Researcher: The target is a putative methyltransferase from Yellowstone lake phycodnavirus 2, possibly a single domain of it: MAGYMPKSKTDKWQTPPELYNKLNSEFNFNFDPCPIEWEQGDPDGLAIDWGSSTFVNPPYSKVALWIKKSHEEWKKGKTVVMLINAITDTKAFHEYIYGQAEIRFLKGRVSFINPEEPDKKQPSPKPSMLVIFRV

The starting binder is a nanobody: QVQLQESGGGLVQAGGSLRLSCAASGSDVSSNQMTWYRQAPGKQREWVATMLDEGIINYASSVEGRFTLSRDNAKNTVYLQMNSLKPEDTAVYYCNLLYGRRNYWGQGTQVTVSS

In silico complex, binder last:
Amino acid sequence: MAGYMPKSKTDKWQTPPELYNKLNSEFNFNFDPCPIEWEQGDPDGLAIDWGSSTFVNPPYSKVALWIKKSHEEWKKGKTVVMLINAITDTKAFHEYIYGQAEIRFLKGRVSFINPEEPDKKQPSPKPSMLVIFRV
Amino acid sequence: QVQLQESGGGLVQAGGSLRLSCAASGSDVSSNQMTWYRQAPGKQREWVATMLDEGIINYASSVEGRFTLSRDNAKNTVYLQMNSLKPEDTAVYYCNLLYGRRNYWGQGTQVTVSS
């Protein structure tokens, strides 16, 4: 990815390394369909087959699409762990998550990292949850 | 240090075939995500195909059915078999290895498809 991304304009935020490492020790992720470094010309994570143990920190503006895709990949036999806002009143939550995935509500606010300002932690304005589609 | 060396490019007539190779050192192709990209002059880099470490393969729609990605773990090499080549496949083809969330790139190999 080239160019300038001001902190208030970015749709993607880096997962704090400590949180990622803790999850990775449990799930041994081998695939990231929406990497922070994604650029035009890279594979569209919504349009490809995922690895067997996938971590998803999706862009906030498209969360519903990523929830649906995560559910589809789970039905193909993939473990998928999503880190998303704990918003539980949407169609996507009720259609794909509720009653089907393990949910872990995170205590406190996740301090996401703006890749352009990595020394400045910016707490999420909303609570976060892990959505775990386990095989 | 991870290093990648592409080979197998060249000039071929439309409808022909080429096989590209990407030999890796410093890391195993079987343990990493291996990707081919291509870039024609004046154009944006284009994803071609990816093999995940467990062998799942994804192709760009522009090449699906014509290109086949494979690997030989004993030679630590991935291959891109390119059949039914078209002039629009003309580009420099780059091999990429993703290890520890870091990308490593080869130098590229030129493929030219004449009409």

Where does it sit?

Modeller: Against a loop-rich surface with several acidic residues. Numbering runs sequentially along each chain, with no antibody scheme. In the binder's framework, Y37 and R45 engage target D42, Q44 rests on target Q40, and W47 lies against target G41, D42, P43 and I48. In CDR2, L52 touches target F31, E54 hydrogen-bonds to target N30 and S52, and N58 meets target I48 and D49. In CDR3, R101 forms a salt bridge with target D32. All structures and binding effects here are computed predictions, and none is measured.

Researcher: The starting nanobody is our working design, then. How should G55->D rank against it in predicted binding?

Modeller: Below it, so the edit is dropped. Neither residue at this CDR2 position holds a stable contact, but neighbouring E54 loses its packing on target G51. Replacing a flexible glycine may disturb this version of the loop.

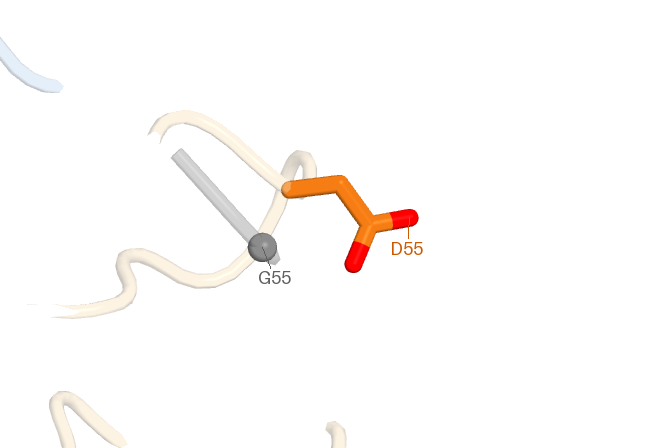
G55->D, with no target residue near enough to draw; close-ups show old side chains in gray, new ones in orange and target residues in blue. The close-ups each come from a single predicted structure, whose polar contacts are dashed; only those that persist from model to model count as bonds in the text.

Researcher: Is L52->P + L98->R + R101->L predicted to weaken or strengthen binding?

Modeller: Strengthen it, and this becomes the working design. In CDR2, P52 keeps the contact with target F31 and adds W50 and G51. In CDR3, L98 had no lasting partner, whereas R98 forms salt bridges with target D32 and E37. L101 gives up its own bridge to D32 and lies against target P17 and Y20.

Binder Q33 gains a hydrogen bond to the target's D32 backbone, and binder D53 gains bonds to target N30 and S52, while binder Y37 and E54 lose their bonds to D42 and N30. The positive charge seems better placed, but this trial cannot divide the credit.

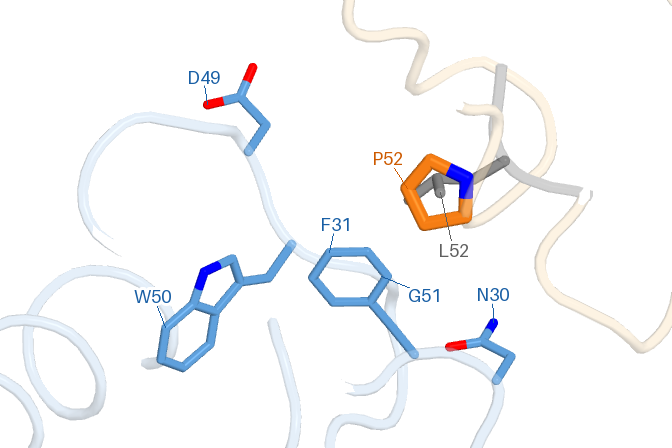
L52->P beside target N30, F31, D49, W50 and G51.

Researcher: Going by the predictions, would I regret ordering S31->N?

Modeller: Not really; expected binding is about unchanged. Serine and asparagine at this CDR1 position both only graze target F29 and N30, so we keep serine.

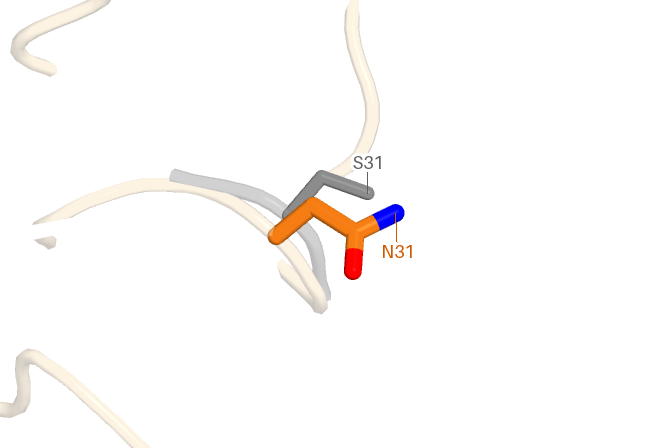
S31->N, with no target residue within drawing distance.

Researcher: Does P52->Y + R98->N + L101->M bring stronger predicted binding?

Modeller: No, predicted binding is far weaker, and we discard it. No reliable binding arrangement emerges, so there are no new contacts to read. Tyrosine may be too bulky beside target F31 and W50, and asparagine lacks the charge that paired with target D32 and E37, but neither explanation is tested separately.

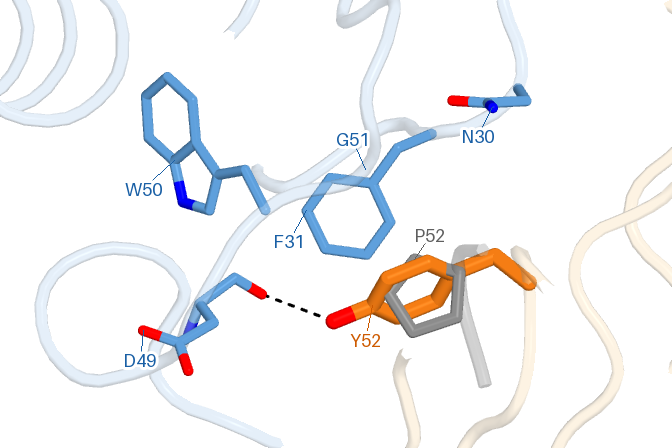
P52->Y with target N30, F31, D49, W50 and G51.

Researcher: Where should G100->N rank against the working design?

Modeller: Above it in predicted binding, so N100 is carried forward. This CDR3 glycine brushed target Y20, and asparagine also comes near N21 and N24 on the same helix. Binder L101 meanwhile loses target P17. A small polar side chain may suit that helix face, though such faint contacts don't really explain the gain.

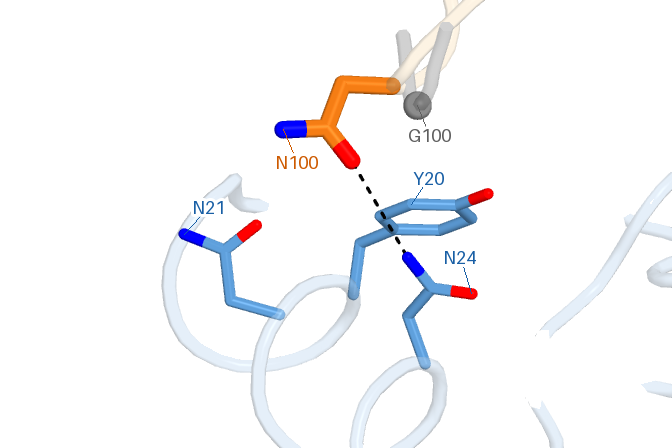
G100->N facing target Y20, N21 and N24.

Researcher: Does S31->L + I56->V + Y99->L weaken or strengthen modelled binding?

Modeller: Neither; it holds steady, and the edits aren't kept. L31 skims target F29 and N30 as serine did, V56 in CDR2 rests on target D49 as isoleucine did, and neither residue at CDR3 position 99 has a persistent partner. Binder R98 loses a contact with target P35, at no evident cost.

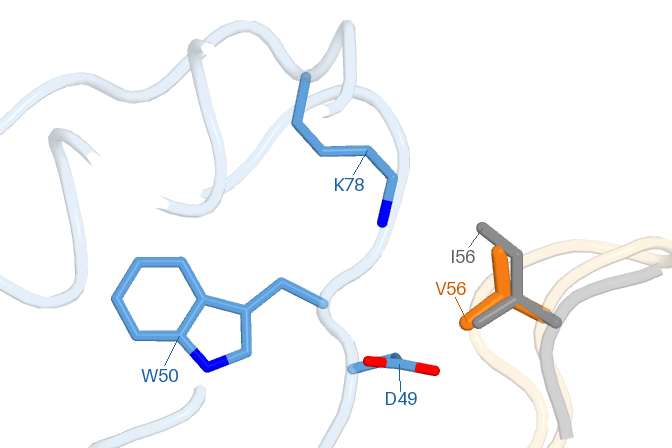
I56->V near target D49, W50 and K78.

Researcher: Is R102->V an order I'd regret?

Modeller: Not really; predicted binding stays level, and R102 remains. Neither side chain at this CDR3 position engages the target consistently. Binder L101 picks up target D32, while P52 loses a backbone hydrogen bond to target N30 that the working design has. An arginine without an acidic partner seems to add little, even near this surface.

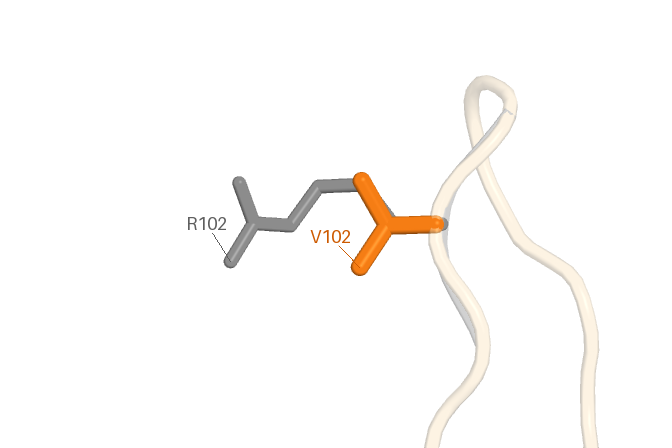
R102->V, with no target residue close enough to show.

Researcher: Does S31->L + E54->P + I56->V give stronger predicted binding?

Modeller: No, it roughly matches the working design, which stays. L31 now grazes only target N30, and V56 keeps target D49. Binder E54 has already lost its starting contacts, so proline removes no interaction there, although P52 slips off target W50.

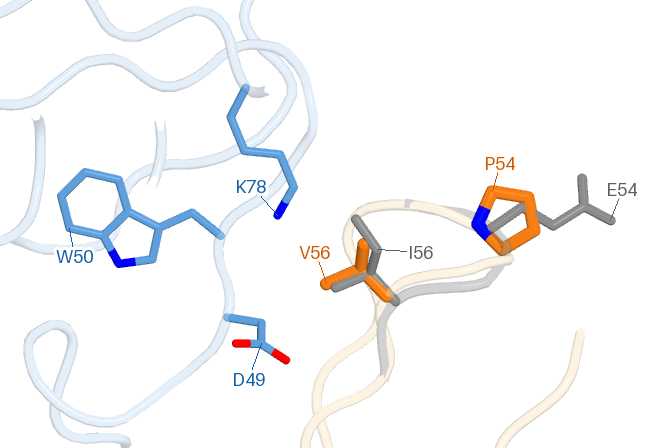
I56->V and E54->P, with target D49, W50 and K78.

Researcher: How should P52->L rank in predicted binding?

Modeller: Below the working design, so proline stays. Leucine touches the same target residues, F31, W50 and G51, but lacks the backbone hydrogen bond to N30. That bond also disappeared with R102->V without a penalty, so it is an incomplete explanation. Leucine's branched shape may fit this spot less comfortably.

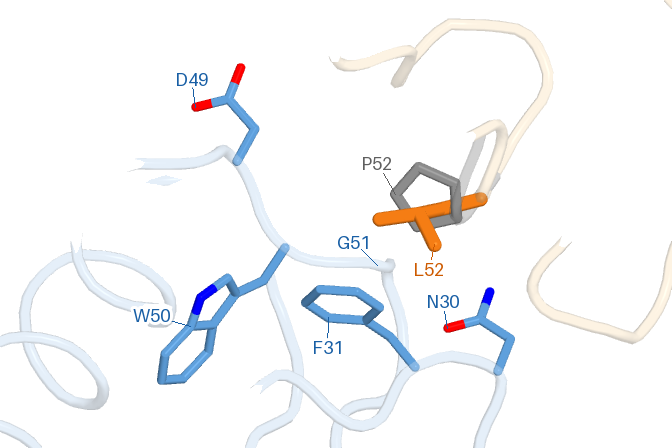
P52->L alongside target N30, F31, D49, W50 and G51.

Researcher: Is S31->L + G55->D + I56->V expected to weaken or strengthen binding?

Modeller: Neither; the prediction is about level, and nothing is adopted. L31 remains at the fringe of target F29 and N30, D55 finds no stable partner, and V56 stays on target D49. Binder Q44 lets go of target Q40 and P52 loses its bond to target N30, apparently tolerable losses.

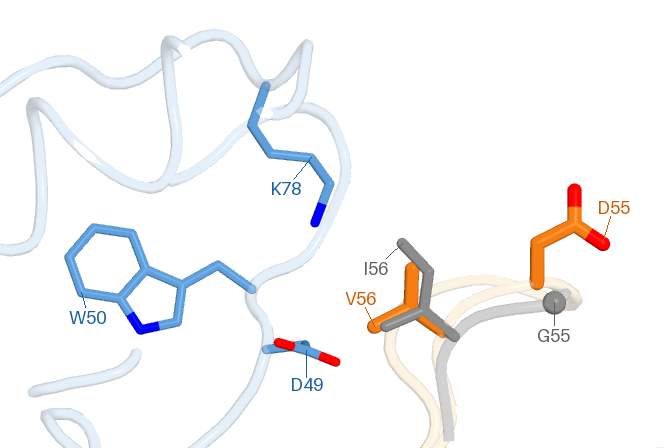
I56->V and G55->D, with target D49, W50 and K78.

Researcher: Would I regret ordering I56->V alone?

Modeller: Not really; computed binding is essentially unchanged, and we keep isoleucine. Valine is one carbon shorter but has the same branching near the backbone, and it still reaches target D49. The bond from binder P52 to target N30 again drops out.

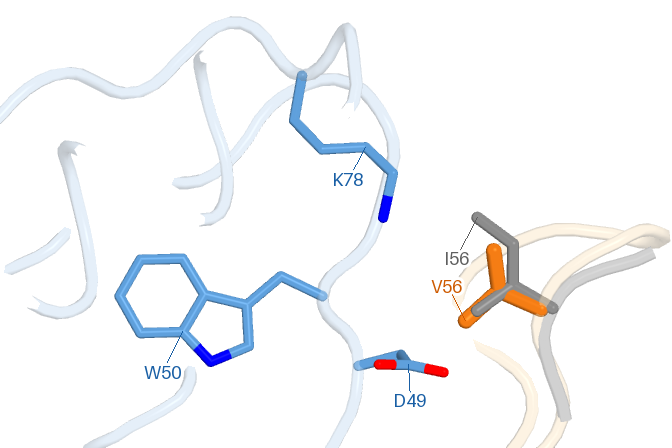
I56->V on its own, near target D49, W50 and K78.

Researcher: Does E54->P alone bring stronger predicted binding?

Modeller: No, it comes out about equal, so E54 stays. Neither residue holds on to the target, and binder P52 again loses target W50. The loop appears to accept a rigid residue here without benefiting from it.

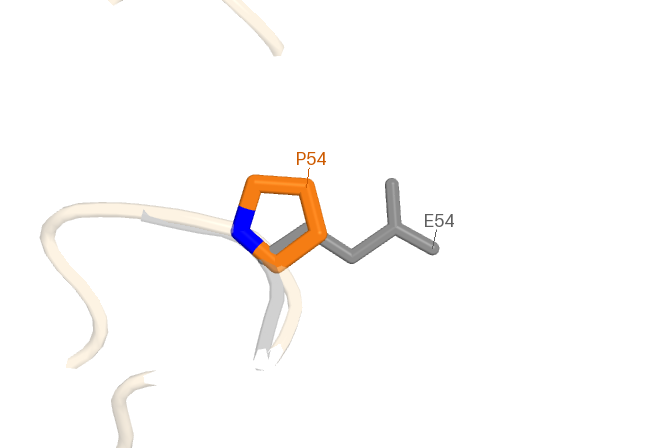
E54->P, with no target residue in drawing range.

Researcher: How should G55->D rank against the present working design?

Modeller: Level with it in predicted binding, and glycine is retained. Position 55 still has no steady partner, and contact with target W50 passes from binder P52 to I56. The same edit hurt the starting design, perhaps because E54 then had packing on target G51 to lose. An edit's effect can depend on the loop around it.

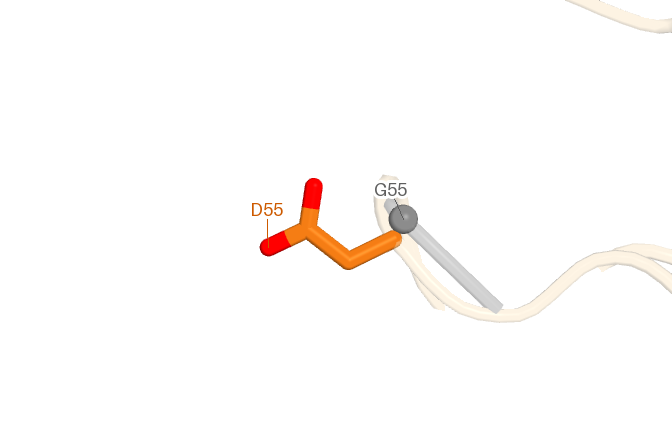
G55->D in the working design, with no target residue near enough to draw.

Researcher: Does N32->V + D53->S + N103->Y weaken or strengthen modelled binding?

Modeller: It weakens it greatly in the prediction, and the set is dropped. In CDR2, D53 hydrogen-bonded to target N30 and to both the side chain and backbone of target S52. The shorter serine keeps only N30. Binder P52 also loses target W50 and its bond to N30.

V32 in CDR1 grazes target N30 as asparagine did, and Y103 in CDR3 turns a faint touch on target E37 into packing on P35 and E37. I suspect the broken D53 network, but the other edits could contribute.

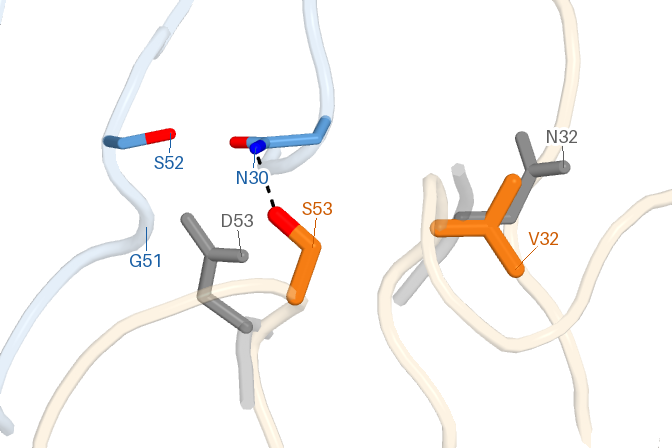
D53->S and N32->V near target N30, G51 and S52.

Researcher: Would I regret ordering P52->L + R98->L + L101->R?

Modeller: Probably; predicted binding gets worse, so we leave it. This restores three starting residues while keeping N100. L52 holds only target F31, L98 loses the bridges to target D32 and E37, and R101 lies on target Y20 without recovering its original salt bridge. Binder Q33 loses target F31 and D32, and binder D53 loses the S52 backbone. A new contact between binder W47 and target I48 evidently doesn't compensate.

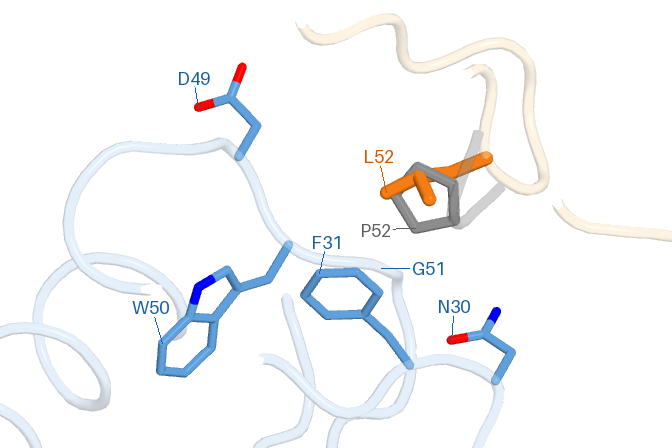
P52->L amid target N30, F31, D49, W50 and G51.

Researcher: Does I56->V + R98->L + L101->R give stronger predicted binding?

Modeller: No, predicted binding falls a long way, and the working design stands. L98 touches target F31 and D32 but cannot form salt bridges. R101 rests on target Y20 and bonds to the T15 backbone, while V56 keeps target D49. Binder Q44 loses target Q40, and P52 its bond to N30.

Since I56->V was neutral alone, the CDR3 pair is the likely cause: the charge seems to belong at 98. The contacts don't explain why this fares worse than the previous trial.

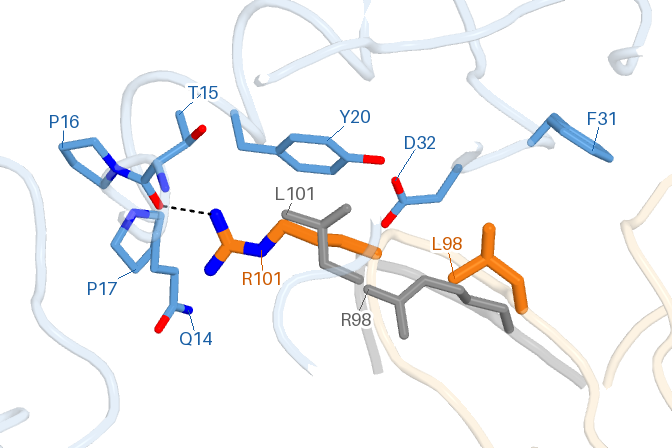
L101->R and R98->L, with target residues including T15, Y20, F31 and D32.

Researcher: Where should Q33->Y + I56->L + L101->Q rank in predicted binding?

Modeller: Far below the working design, so none is kept. In CDR1, Q33 hydrogen-bonded to the backbones of target N30 and D32, whereas tyrosine retains only the packing on F31. L56 loses target D49. Q101 keeps target Y20 and adds bonds to T15 and the I36 backbone.

The nanobody also shifts on the target, losing the bonds from binder Q44 to target Q40 and binder W47 to target G41, along with P52's contact with W50. New hydrogen bonds apparently cannot offset that wider disruption, though no single edit can be blamed.

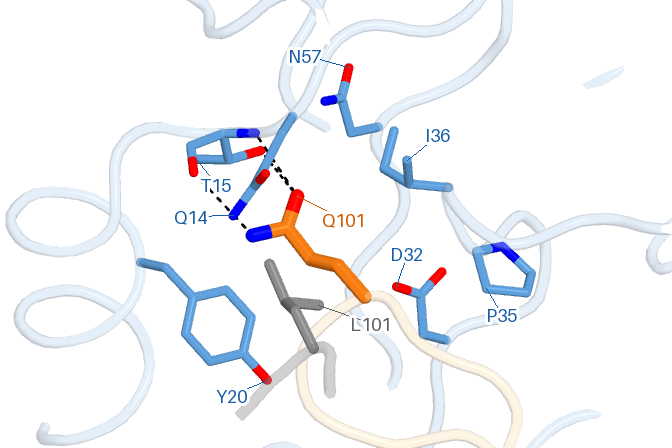
L101->Q among target residues including T15, Y20, D32 and I36.

Researcher: Is P52->M predicted to weaken or strengthen binding?

Modeller: Neither; predicted binding is steady, and proline stays. Methionine preserves the packing on target F31, W50 and G51 and the backbone bond to N30. The ring is therefore not essential, and an unbranched, flexible chain may adapt where leucine fits less well.

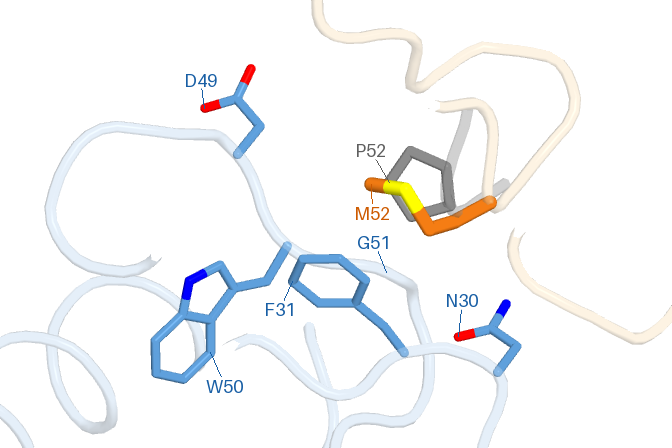
P52->M next to target N30, F31, D49, W50 and G51.

Researcher: Which design is best overall?

Modeller: The one carrying L52->P + L98->R + G100->N + R101->L. It is predicted to bind far better than the start, with a confidently modelled interface: QVQLQESGGGLVQAGGSLRLSCAASGSDVSSNQMTWYRQAPGKQREWVATMPDEGIINYASSVEGRFTLSRDNAKNTVYLQMNSLKPEDTAVYYCNLRYNLRNYWGQGTQVTVSS

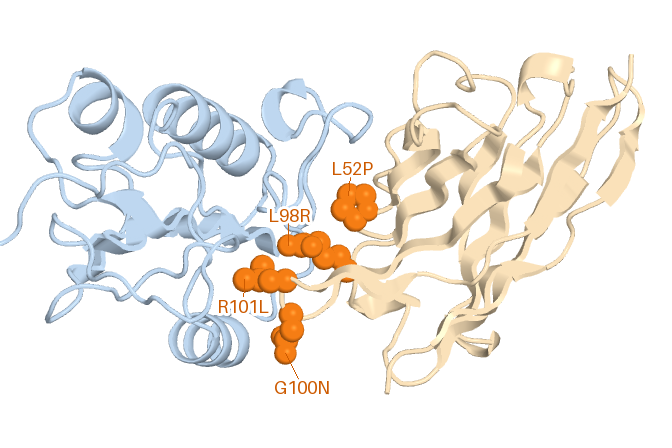
The whole final complex, with the target pale blue, the binder pale orange and side chains that differ from the start as orange spheres.

Researcher: What does this target want from a binder?

Modeller: The predictions favor arginine at binder 98, bridging target D32 and E37, with leucine at 101 against target Y20, although those two were never changed separately. They favor asparagine over glycine at 100, and proline or methionine at 52 against target F31, W50 and G51.

They also favor keeping the polar contacts of binder Q33 with the target's N30 and D32 backbone, and of binder D53 with target N30 and S52, on evidence from combined edits. Isoleucine or valine suits 56, beside target D49. Binder Q44, R45, W47 and N58 complete the interface along target Q40 to P43, I48 and D49, but were never edited. Binder positions 31, 54, 55, 99 and 102 tolerate the substitutions tried in the improved designs.

The predictions argue against leucine at 52 and against moving the arginine from 98 back to 101. Tyrosine at 33 or 52 and serine at 53 also call for caution, since each appears only in combinations with much weaker predicted binding.